Interviewer: The target is an archaeal DUF1801 domain-containing protein.

Target sequence: MLRRLRRTIQAAAPDAEEVLSYGMPAFRQRRILVYFAAFKDHCSLFVGSAGVRRQFSAELGPFMTGKGTARFTPDRPLPARLVTRIVKARVAEIAVRRAT

Starting nanobody, numbered sequentially along the chain: QVQLQESGGGLVQAGGSLRLSCTASGRISSDLSMGWFRQAPGKEREFVATVMFLLGRTDYADSVKGRFTISRDNAKNTVYLQMNSLKPEDTAVYYCAANDDGSPISTGDADYWGQGTQVTVSS

Computed backbone of the complex, before any changes:
């Protein structure tokens, strides 16, 4: 399950690197795009940006468990298209926040 | 948008303790990551500790692990740095840093910085 998630994120943000931040695996392109984790019976995607969470709130709602965390399983996966759109929106948000 | 106010610096003997505070004010989203950098004269600013307010997770520089503890109070938008077993090498100006977009500050890529508070550890 995480293997597909990783491939989806990497395709959406080819310049991103996988790192550890706060002890959690994450993808970073200058700033953190998303965090993710595998557990015994599910996986989680953590979207730290409040702006991105608001933008996708209707589509994320069925997966949200609180505190910016989307929980998914093999029986109820996060759609790849949704993950792609979230990552691209976060990349765009980071680009706008550049300071001189 | 966000202003940071540090407090708690001072002079302390080696082996002693200090507690720093930093309060964020202004337009703050729920996605605060806050923490501390420090800079001694003639040295580069270095990361000390950070906490993400949403999940409460922390990171520390290796040089302070086991001696410093970072914590937060979500209701007050305040971060604390408890510094124990202080050494003369900890002498520096300590700067509060923050992002409110879900990004950690540990790389030094922070949108908001405080004015700094002096910590001096005498032998």
């Amino acid at each position: 399950m995480l293997r597909r998630l990783r491939r989806t994120i990497q395709a959406a943000a080819p310049d991103a690197e996988e790192v550890l931040s706060y002890g959690m695996p994450a993808f970073r392109q200058r700033r953190i795009l998303v965090y993710f984790a595998a557990f015994k019976d599910h996986c989680s995607l953590f979207v730290g940006s409040a702006g991105v969470r608001r933008q996708f709130s209707a589509e994320l709602g069925p997966f949200m468990t609180g505190k910016g965390t989307a929980r998914f399983t093999p029986d109820r996966p996060l759609p790849a298209r949704l993950v792609t759109r979230i990552v691209k929106a976060r990349v765009a948000e980071i680009a706008v926040r550049r300071a001189t | 948008q966000v202003q940071l106010q540090e407090s708690g610096g001072g002079l302390v003997q080696a082996g002693g303790s200090l507690r720093l505070s930093c309060t964020a004010s202004g337009r703050i989203s729920s996605d605060l990551s806050m923490g501390w950098f420090r800079q001694a004269p003639g040295k580069e600013r270095e990361f000390v500790a950070t906490v993400m307010f949403l999940l409460g997770r922390t990171d520390y520089a290796d040089s302070v692990k086991g001696r410093f503890t970072i914590s937060r109070d979500n209701a007050k938008n305040t971060v604390y740095l408890q510094m124990n077993s202080l050494k003369p090498e900890d002498t520096a100006v300590y700067y509060c840093a923050a992002n409110d977009d879900g990004s950690p500050i540990s790389t030094g890529d922070a949108d908001y910085w405080g004015q700094g508070t002096q910590v001096t550890v005498s032998s």

Designer: The structures and outcomes here all come from computational prediction, and no binding has been measured.

Interviewer: The first trial makes D109S and A110V in the nanobody's CDR3. What do the old residues touch?

Designer: Asp109 forms salt bridges with target Arg30 and Arg31, and its backbone hydrogen-bonds to Arg31, which Ala110 only grazes. The pair is predicted to be neutral. Both new residues make only faint contact, so those salt bridges appear dispensable. The starting design remains the incumbent, our best so far.

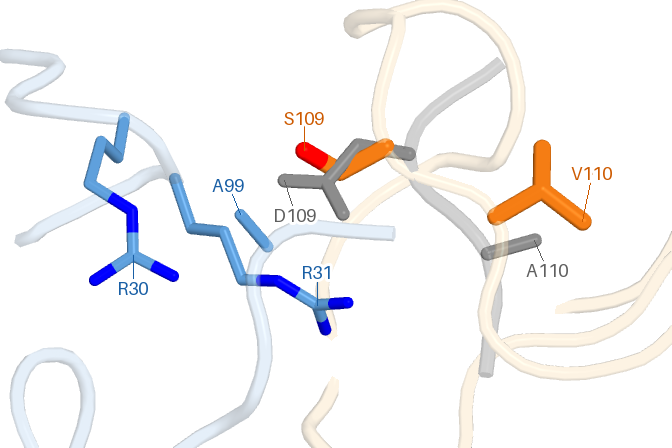
D109S and A110V beside target Arg30, Arg31 and Ala99, with old side chains gray, new ones orange and target residues blue. Throughout, dashed lines are the polar contacts of just the one model drawn; the description keeps to bonds found in a majority of the models.

Interviewer: What about D109S by itself?

Designer: It replaces the same aspartate beside target Arg30 and Arg31, and binding is expected to stay about the same. Ser109 keeps just the backbone hydrogen bond to Arg31, again suggesting that charge matters little here. The edit is not kept.

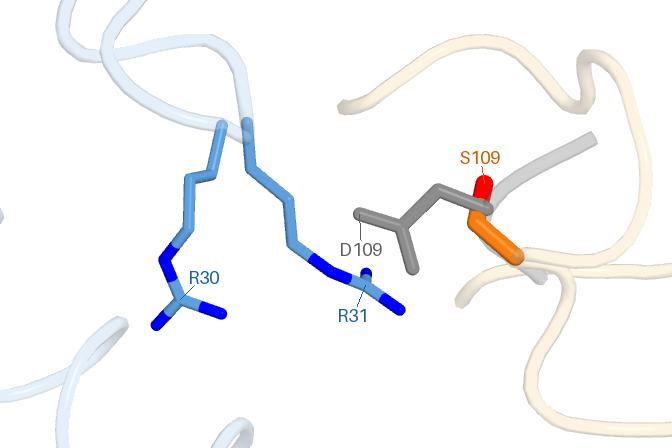
D109S with target Arg30 and Arg31.

Interviewer: Next is N99D, also in CDR3.

Designer: Asn99 hydrogen-bonds to target Arg31. The edit is predicted to be strongly deleterious, and no reliable binding arrangement emerges. An acid beside an arginine sounds attractive, but binder Asp100 and Asp101 follow immediately, so more negative charge may disturb the loop. That is only a guess.

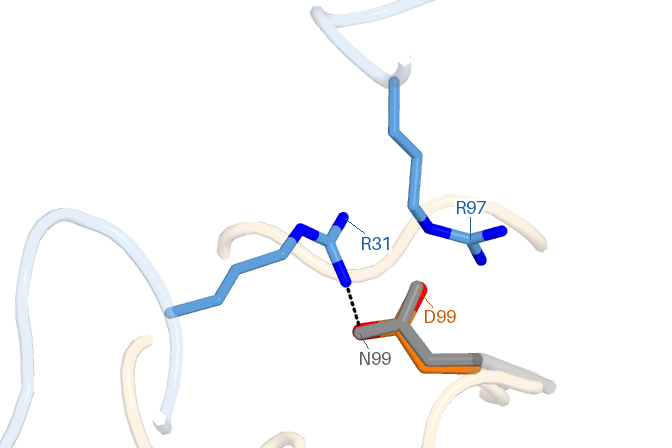
N99D with target Arg31 and Arg97.

Interviewer: And D101Y, further along that loop?

Designer: Asp101 forms salt bridges with target Arg31, Arg90 and Arg97, and a backbone hydrogen bond to Arg90. This variant is expected to be a much weaker binder, with no dependable model of the complex. Tyrosine removes the charge and adds a bulky ring, and either could be costly among these arginines.

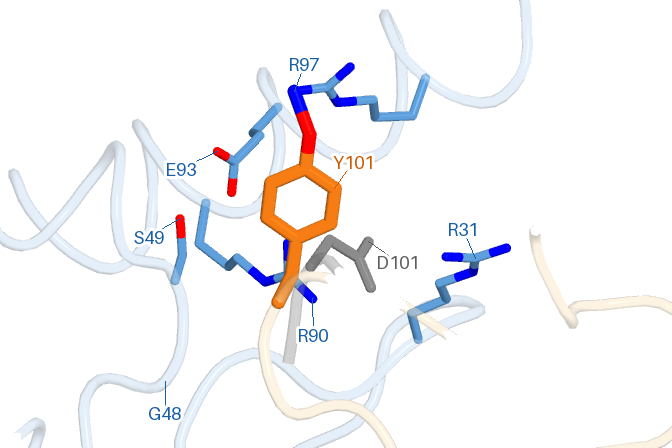
D101Y with target residues including Arg31, Arg90 and Arg97.

Interviewer: How does the smaller D101T compare?

Designer: It replaces the same arginine-bound aspartate and is predicted to diminish binding, though less severely. Thr101 keeps the backbone hydrogen bond to target Arg90 and rests against Arg97, but the salt bridges are gone. Together, the two substitutions suggest that the charge matters and that bulk adds a further penalty.

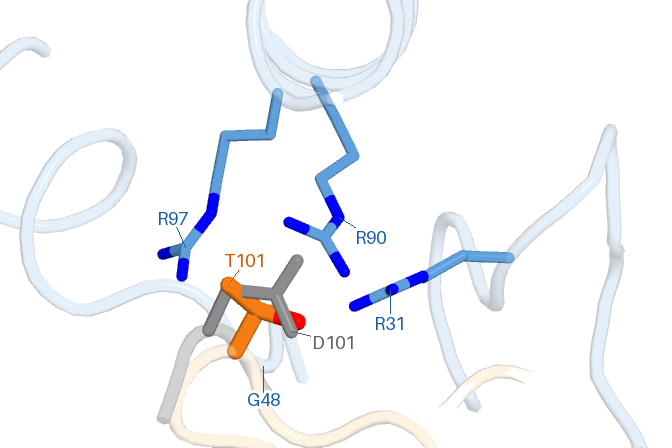
D101T with target Arg31, Gly48, Arg90 and Arg97.

Interviewer: Now T107G is combined with D109S.

Designer: In CDR3, Thr107 just brushes target Arg28, while Asp109 pairs with Arg30 and Arg31. The prediction is neutral. Neither new residue holds a steady contact, so these side chains seem to contribute little. The incumbent stays.

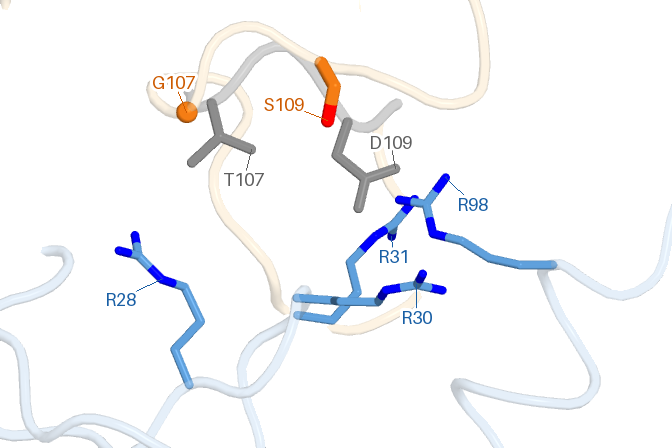
T107G and D109S with target Arg28, Arg30, Arg31 and Arg98.

Interviewer: What happens with G102S and D109S?

Designer: Gly102, in CDR3, lies only loosely against target Tyr35 and Gly48, and Asp109 has its salt bridges to Arg30 and Arg31. This pair is predicted to boost binding, and it becomes the incumbent. Ser102 packs against target Phe46 and Gly48, and its backbone hydrogen-bonds to Tyr35 and to the Gly48 backbone. Ser109 makes little contact. Since D109S alone is neutral, G102S probably supplies the gain, perhaps by filling a small gap and steadying the loop.

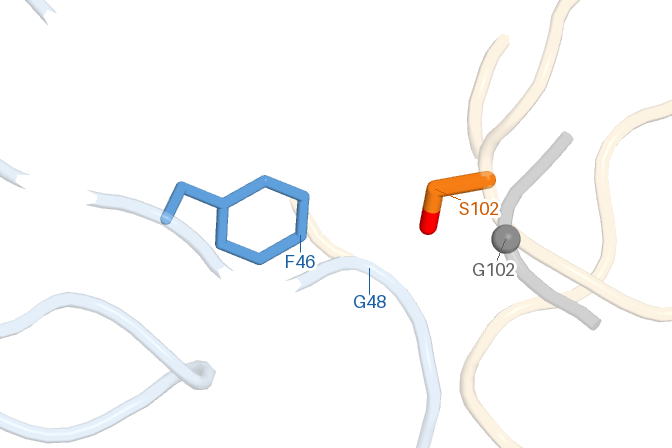
G102S with target Phe46 and Gly48.

Interviewer: From there, we have S102N with S103L.

Designer: Ser102 sits against target Tyr35, Phe46 and Gly48. Ser103 lies against target Arg31 and Ile32, hydrogen-bonding to the Ile32 backbone. The combination is predicted to be severely deleterious, and it yields no trustworthy complex. Both replacements are larger, so crowding is plausible, but I cannot assign it to either one.

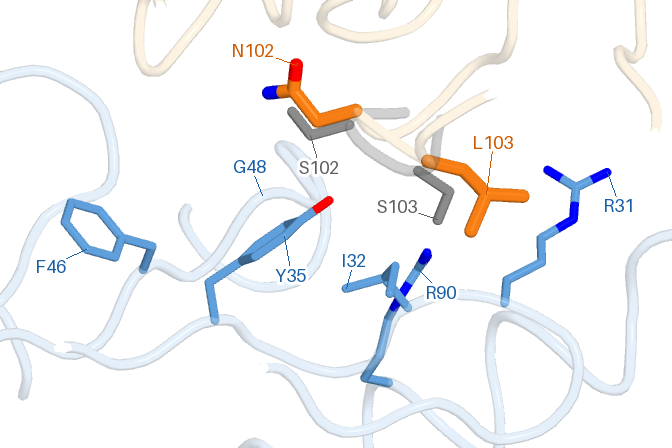
S102N and S103L with target residues including Ile32, Tyr35, Phe46 and Gly48.

Interviewer: Suppose S103L comes with D100E instead.

Designer: The backbone of Asp100, in CDR3, hydrogen-bonds to target Arg97, and Ser103 bonds to the backbone of target Ile32. A far weaker binder is expected. Glu100 hardly reaches Arg97, and Leu103 still touches Arg31 and Ile32 but loses the hydrogen bond. Binder Ser102 also loses its backbone bond to target Gly48, suggesting a displaced loop. Leucine is common to both of these trials, though never tested alone.

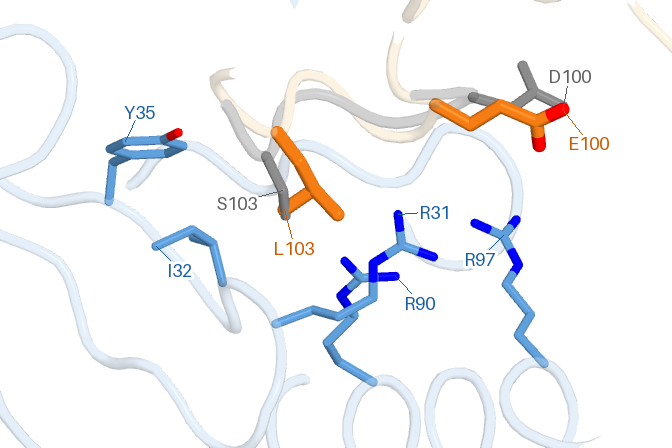
D100E and S103L with target residues including Arg31, Ile32 and Arg97.

Interviewer: Over in CDR1, what does D31S do?

Designer: Binder Asp31 packs against target Gly48 and Ser49, hydrogen-bonds to the Ala50 backbone and forms a salt bridge with Arg53. The edit is predicted to be neutral and is not kept. Ser31 hydrogen-bonds to Arg53 and the Gly48 backbone, so a small uncharged polar group apparently serves as well as the acid.

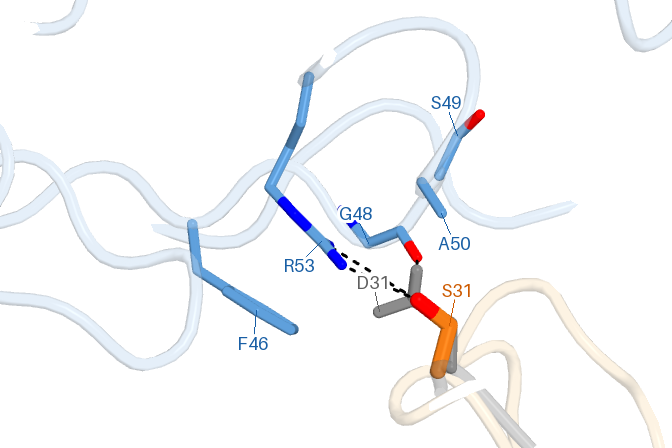
D31S with target residues including Gly48, Ser49, Ala50 and Arg53.

Interviewer: Back in CDR3, take P104D with A110V.

Designer: Pro104 rests on target Tyr22, and Ala110 has no stable contact. Together the edits are predicted to diminish binding. Asp104 still touches Tyr22 and adds hydrogen bonds to its backbone and to target Ser21, while Val110 stays clear of the target. The new bonds may not repay the loss of proline's rigidity or the cost of partly burying a charge.

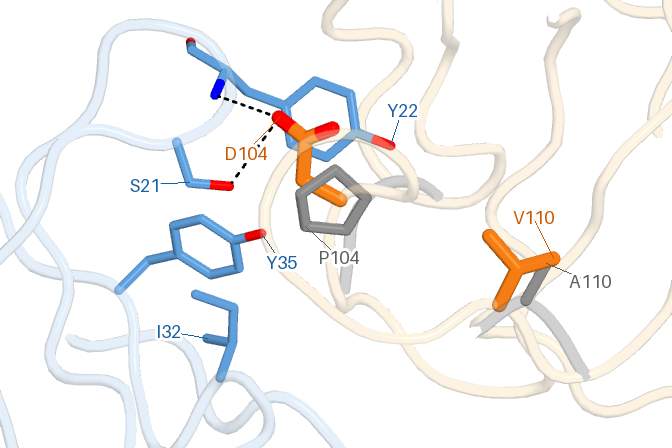
P104D and A110V with target Ser21, Tyr22, Ile32 and Tyr35.

Interviewer: And A110V alone?

Designer: Ala110 has no lasting contact in the incumbent. Valine is predicted to be beneficial and is carried forward. It only grazes target Arg31, but neighboring binder Ser109 gains a hydrogen bond to that arginine, so the effect may come through loop shape. This points to P104D as the liability in the previous trial. Context seems to matter too, since D109S with A110V is neutral without Ser102.

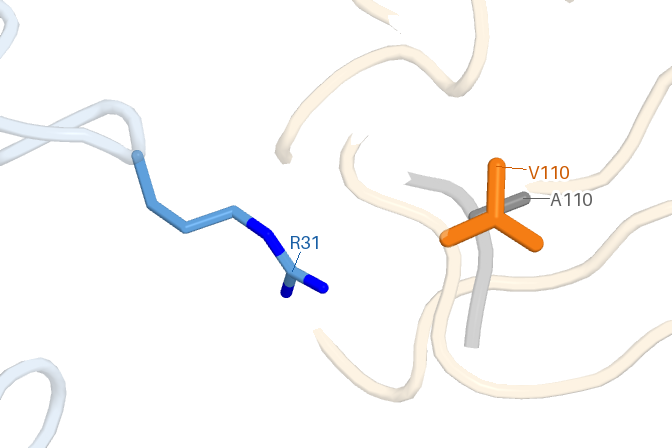
A110V with target Arg31.

Interviewer: Next come D31T and L32I in CDR1.

Designer: Binder Asp31 lies along target Gly48, Ser49 and Ala50 and pairs with Arg53, while Leu32 has no steady contact. The variant is expected to be a stronger binder and takes over as incumbent. Thr31 gives up the salt bridge, hydrogen-bonds to the backbones of Gly48 and Ala50, and packs against Gly48 and Ser49. Ile32 remains off the interface. Threonine's hydroxyl and methyl may suit this stretch of exposed backbone, but isoleucine could help by shaping the loop, so they share the credit.

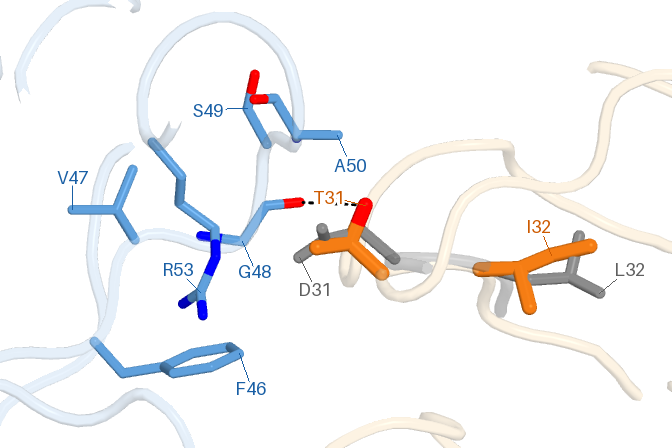
D31T and L32I with target residues including Gly48, Ser49, Ala50 and Arg53.

Interviewer: How about T50A and D59F in CDR2?

Designer: Thr50 packs against target Tyr22 and hydrogen-bonds to it, whereas Asp59 now scarcely touches it. The pair is predicted to diminish binding sharply. Both new residues contact Tyr22, but the hydrogen bond disappears, as does binder Asn99's hold on target Arg31. Hydrophobic contact may be a poor substitute for the threonine hydroxyl, although the phenylalanine could also be responsible.

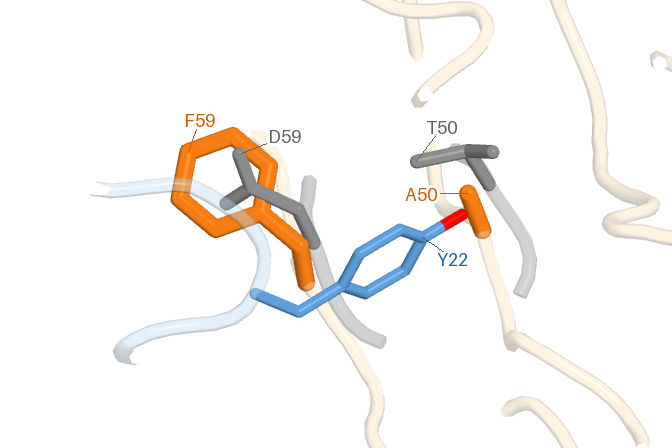
T50A and D59F with target Tyr22.

Interviewer: What if T50I is paired with S102F?

Designer: Thr50 has its hydrogen bond to target Tyr22, and Ser102 has backbone bonds to target Tyr35 and Gly48. The predicted effect is strongly deleterious. Ile50 keeps only the packing. Phe102 touches target Ile32, Tyr35, Phe46, Gly48, Ser49 and Arg90, yet those backbone bonds vanish, and binder Ser33 loses its bond to Tyr22. Broader packing seems not to replace well-placed hydrogen bonds, though the edits' separate effects are unknown.

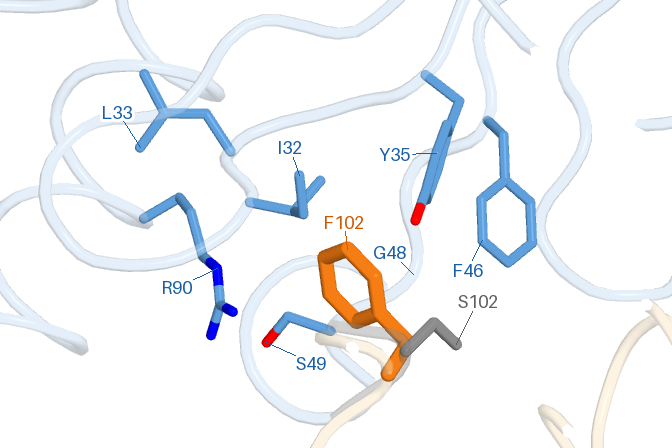
S102F with target residues including Tyr35, Phe46, Gly48 and Arg90.

Interviewer: Now consider P104Y and D111Y in CDR3.

Designer: Pro104 sits on target Tyr22, and Asp111 forms salt bridges with target Arg31 and Arg97. This is expected to be a much weaker binder. Tyr104 still meets Tyr22, and Tyr111 lies against both arginines with a hydrogen bond to Arg31. However, the charge pairing is lost, and binder Thr31 loses its bonds to the target backbone. Either ring might shift how the nanobody sits.

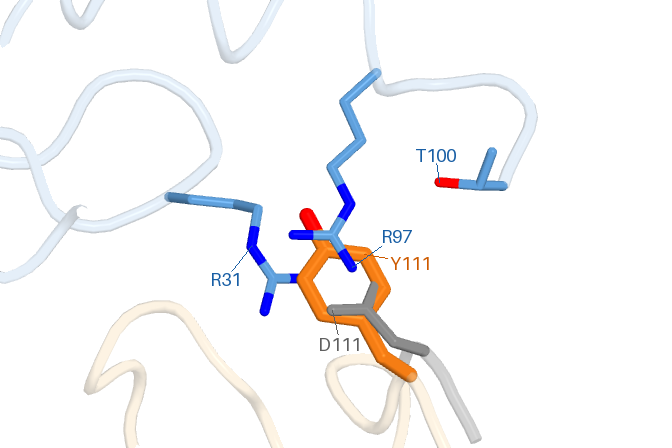
D111Y with target Arg31, Arg97 and Thr100.

Interviewer: What does N99Q do?

Designer: Asn99 lies against target Arg31 and hydrogen-bonds to it. Lengthening it is predicted to be deleterious. Gln99 makes only slight contact with Arg31, and binder Ser33 loses its bond to target Tyr22. Taken with N99D, this suggests that the position needs both asparagine's short reach and its neutral amide.

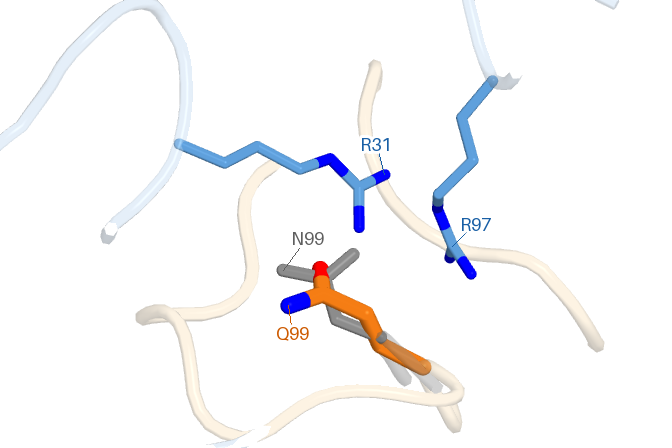
N99Q with target Arg31 and Arg97.

Interviewer: Then there is M52Y with P104Q.

Designer: Met52, in CDR2, nestles against target Tyr22, Met24 and Phe46, with a backbone hydrogen bond to Tyr22. Pro104 touches that same tyrosine. The edits are predicted to diminish binding greatly, leaving no credible arrangement to inspect. A rigid ring may not fit where flexible methionine does, and losing proline may loosen CDR3, but the two cannot be separated.

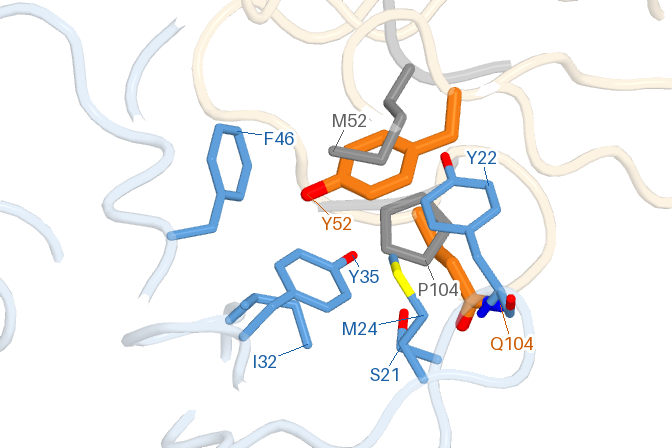
M52Y and P104Q with target residues including Tyr22, Met24 and Phe46.

Interviewer: And D101T with S102G?

Designer: Asp101 pairs with target Arg31, Arg90 and Arg97, and Ser102 bonds through its backbone to target Tyr35 and Gly48. The combination is predicted to be highly deleterious, with no convincing complex. It removes the acid and reverts the serine together, which agrees with the earlier signs that each helps anchor CDR3.

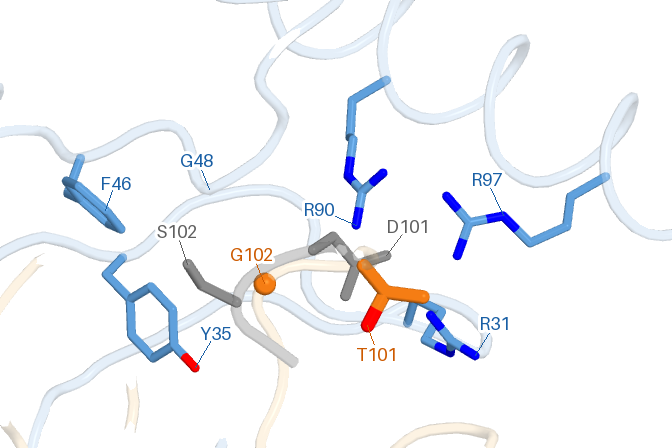
D101T and S102G, laid onto the earlier design's pose, with target residues including Arg31, Tyr35, Gly48, Arg90 and Arg97.

Interviewer: Which design comes out best overall?

Designer: The incumbent carrying D31T, L32I, G102S, D109S and A110V. It is expected to be a much stronger binder than the starting nanobody, and its interface is predicted with confidence.

Final sequence: QVQLQESGGGLVQAGGSLRLSCTASGRISSTISMGWFRQAPGKEREFVATVMFLLGRTDYADSVKGRFTISRDNAKNTVYLQMNSLKPEDTAVYYCAANDDSSPISTGSVDYWGQGTQVTVSS

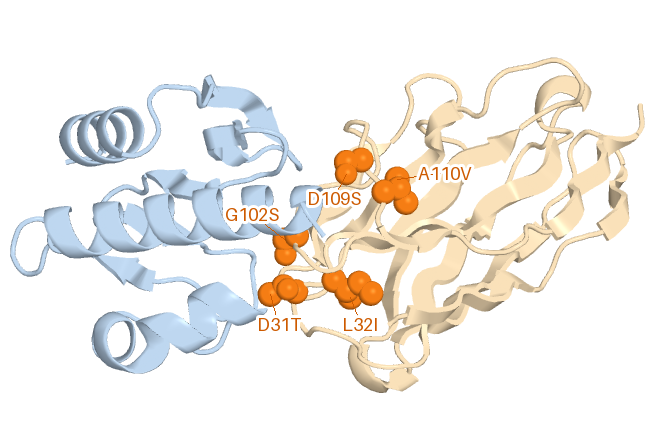
The whole final complex, with the target pale blue, the binder pale orange and side chains that differ from the start as orange spheres.

Interviewer: So what does this target want from a binder?

Designer: The predictions favor acids facing the target's Arg31, Arg90 and Arg97: Asp101 most clearly, and probably Asp111. Charge is not needed everywhere, since binder position 99 prefers asparagine and positions 31 and 109 do without an acid.

Against the target's backbone, they favor small polar residues: Ser102 and Thr31 near Gly48, and Ser103 near Ile32. Behind the contacts, Val110 appears to help indirectly, and binder Ile32 may do so too.

Around the target's Tyr22, Met24 and Phe46, the best model combines packing from binder Met52, Leu54, Leu55 and Pro104 with hydrogen bonds from Ser33, Thr50 and Arg57. Support there is less direct, as these residues are either unchanged throughout or edited only in pairs.

The predictions argue against removing the charge at binder position 101, enlarging 102 or 103, replacing Pro104, or trading hydrogen bonds and salt bridges for aromatic bulk. They favor compact side chains that preserve the loops' fit over larger ones that merely touch more of the target.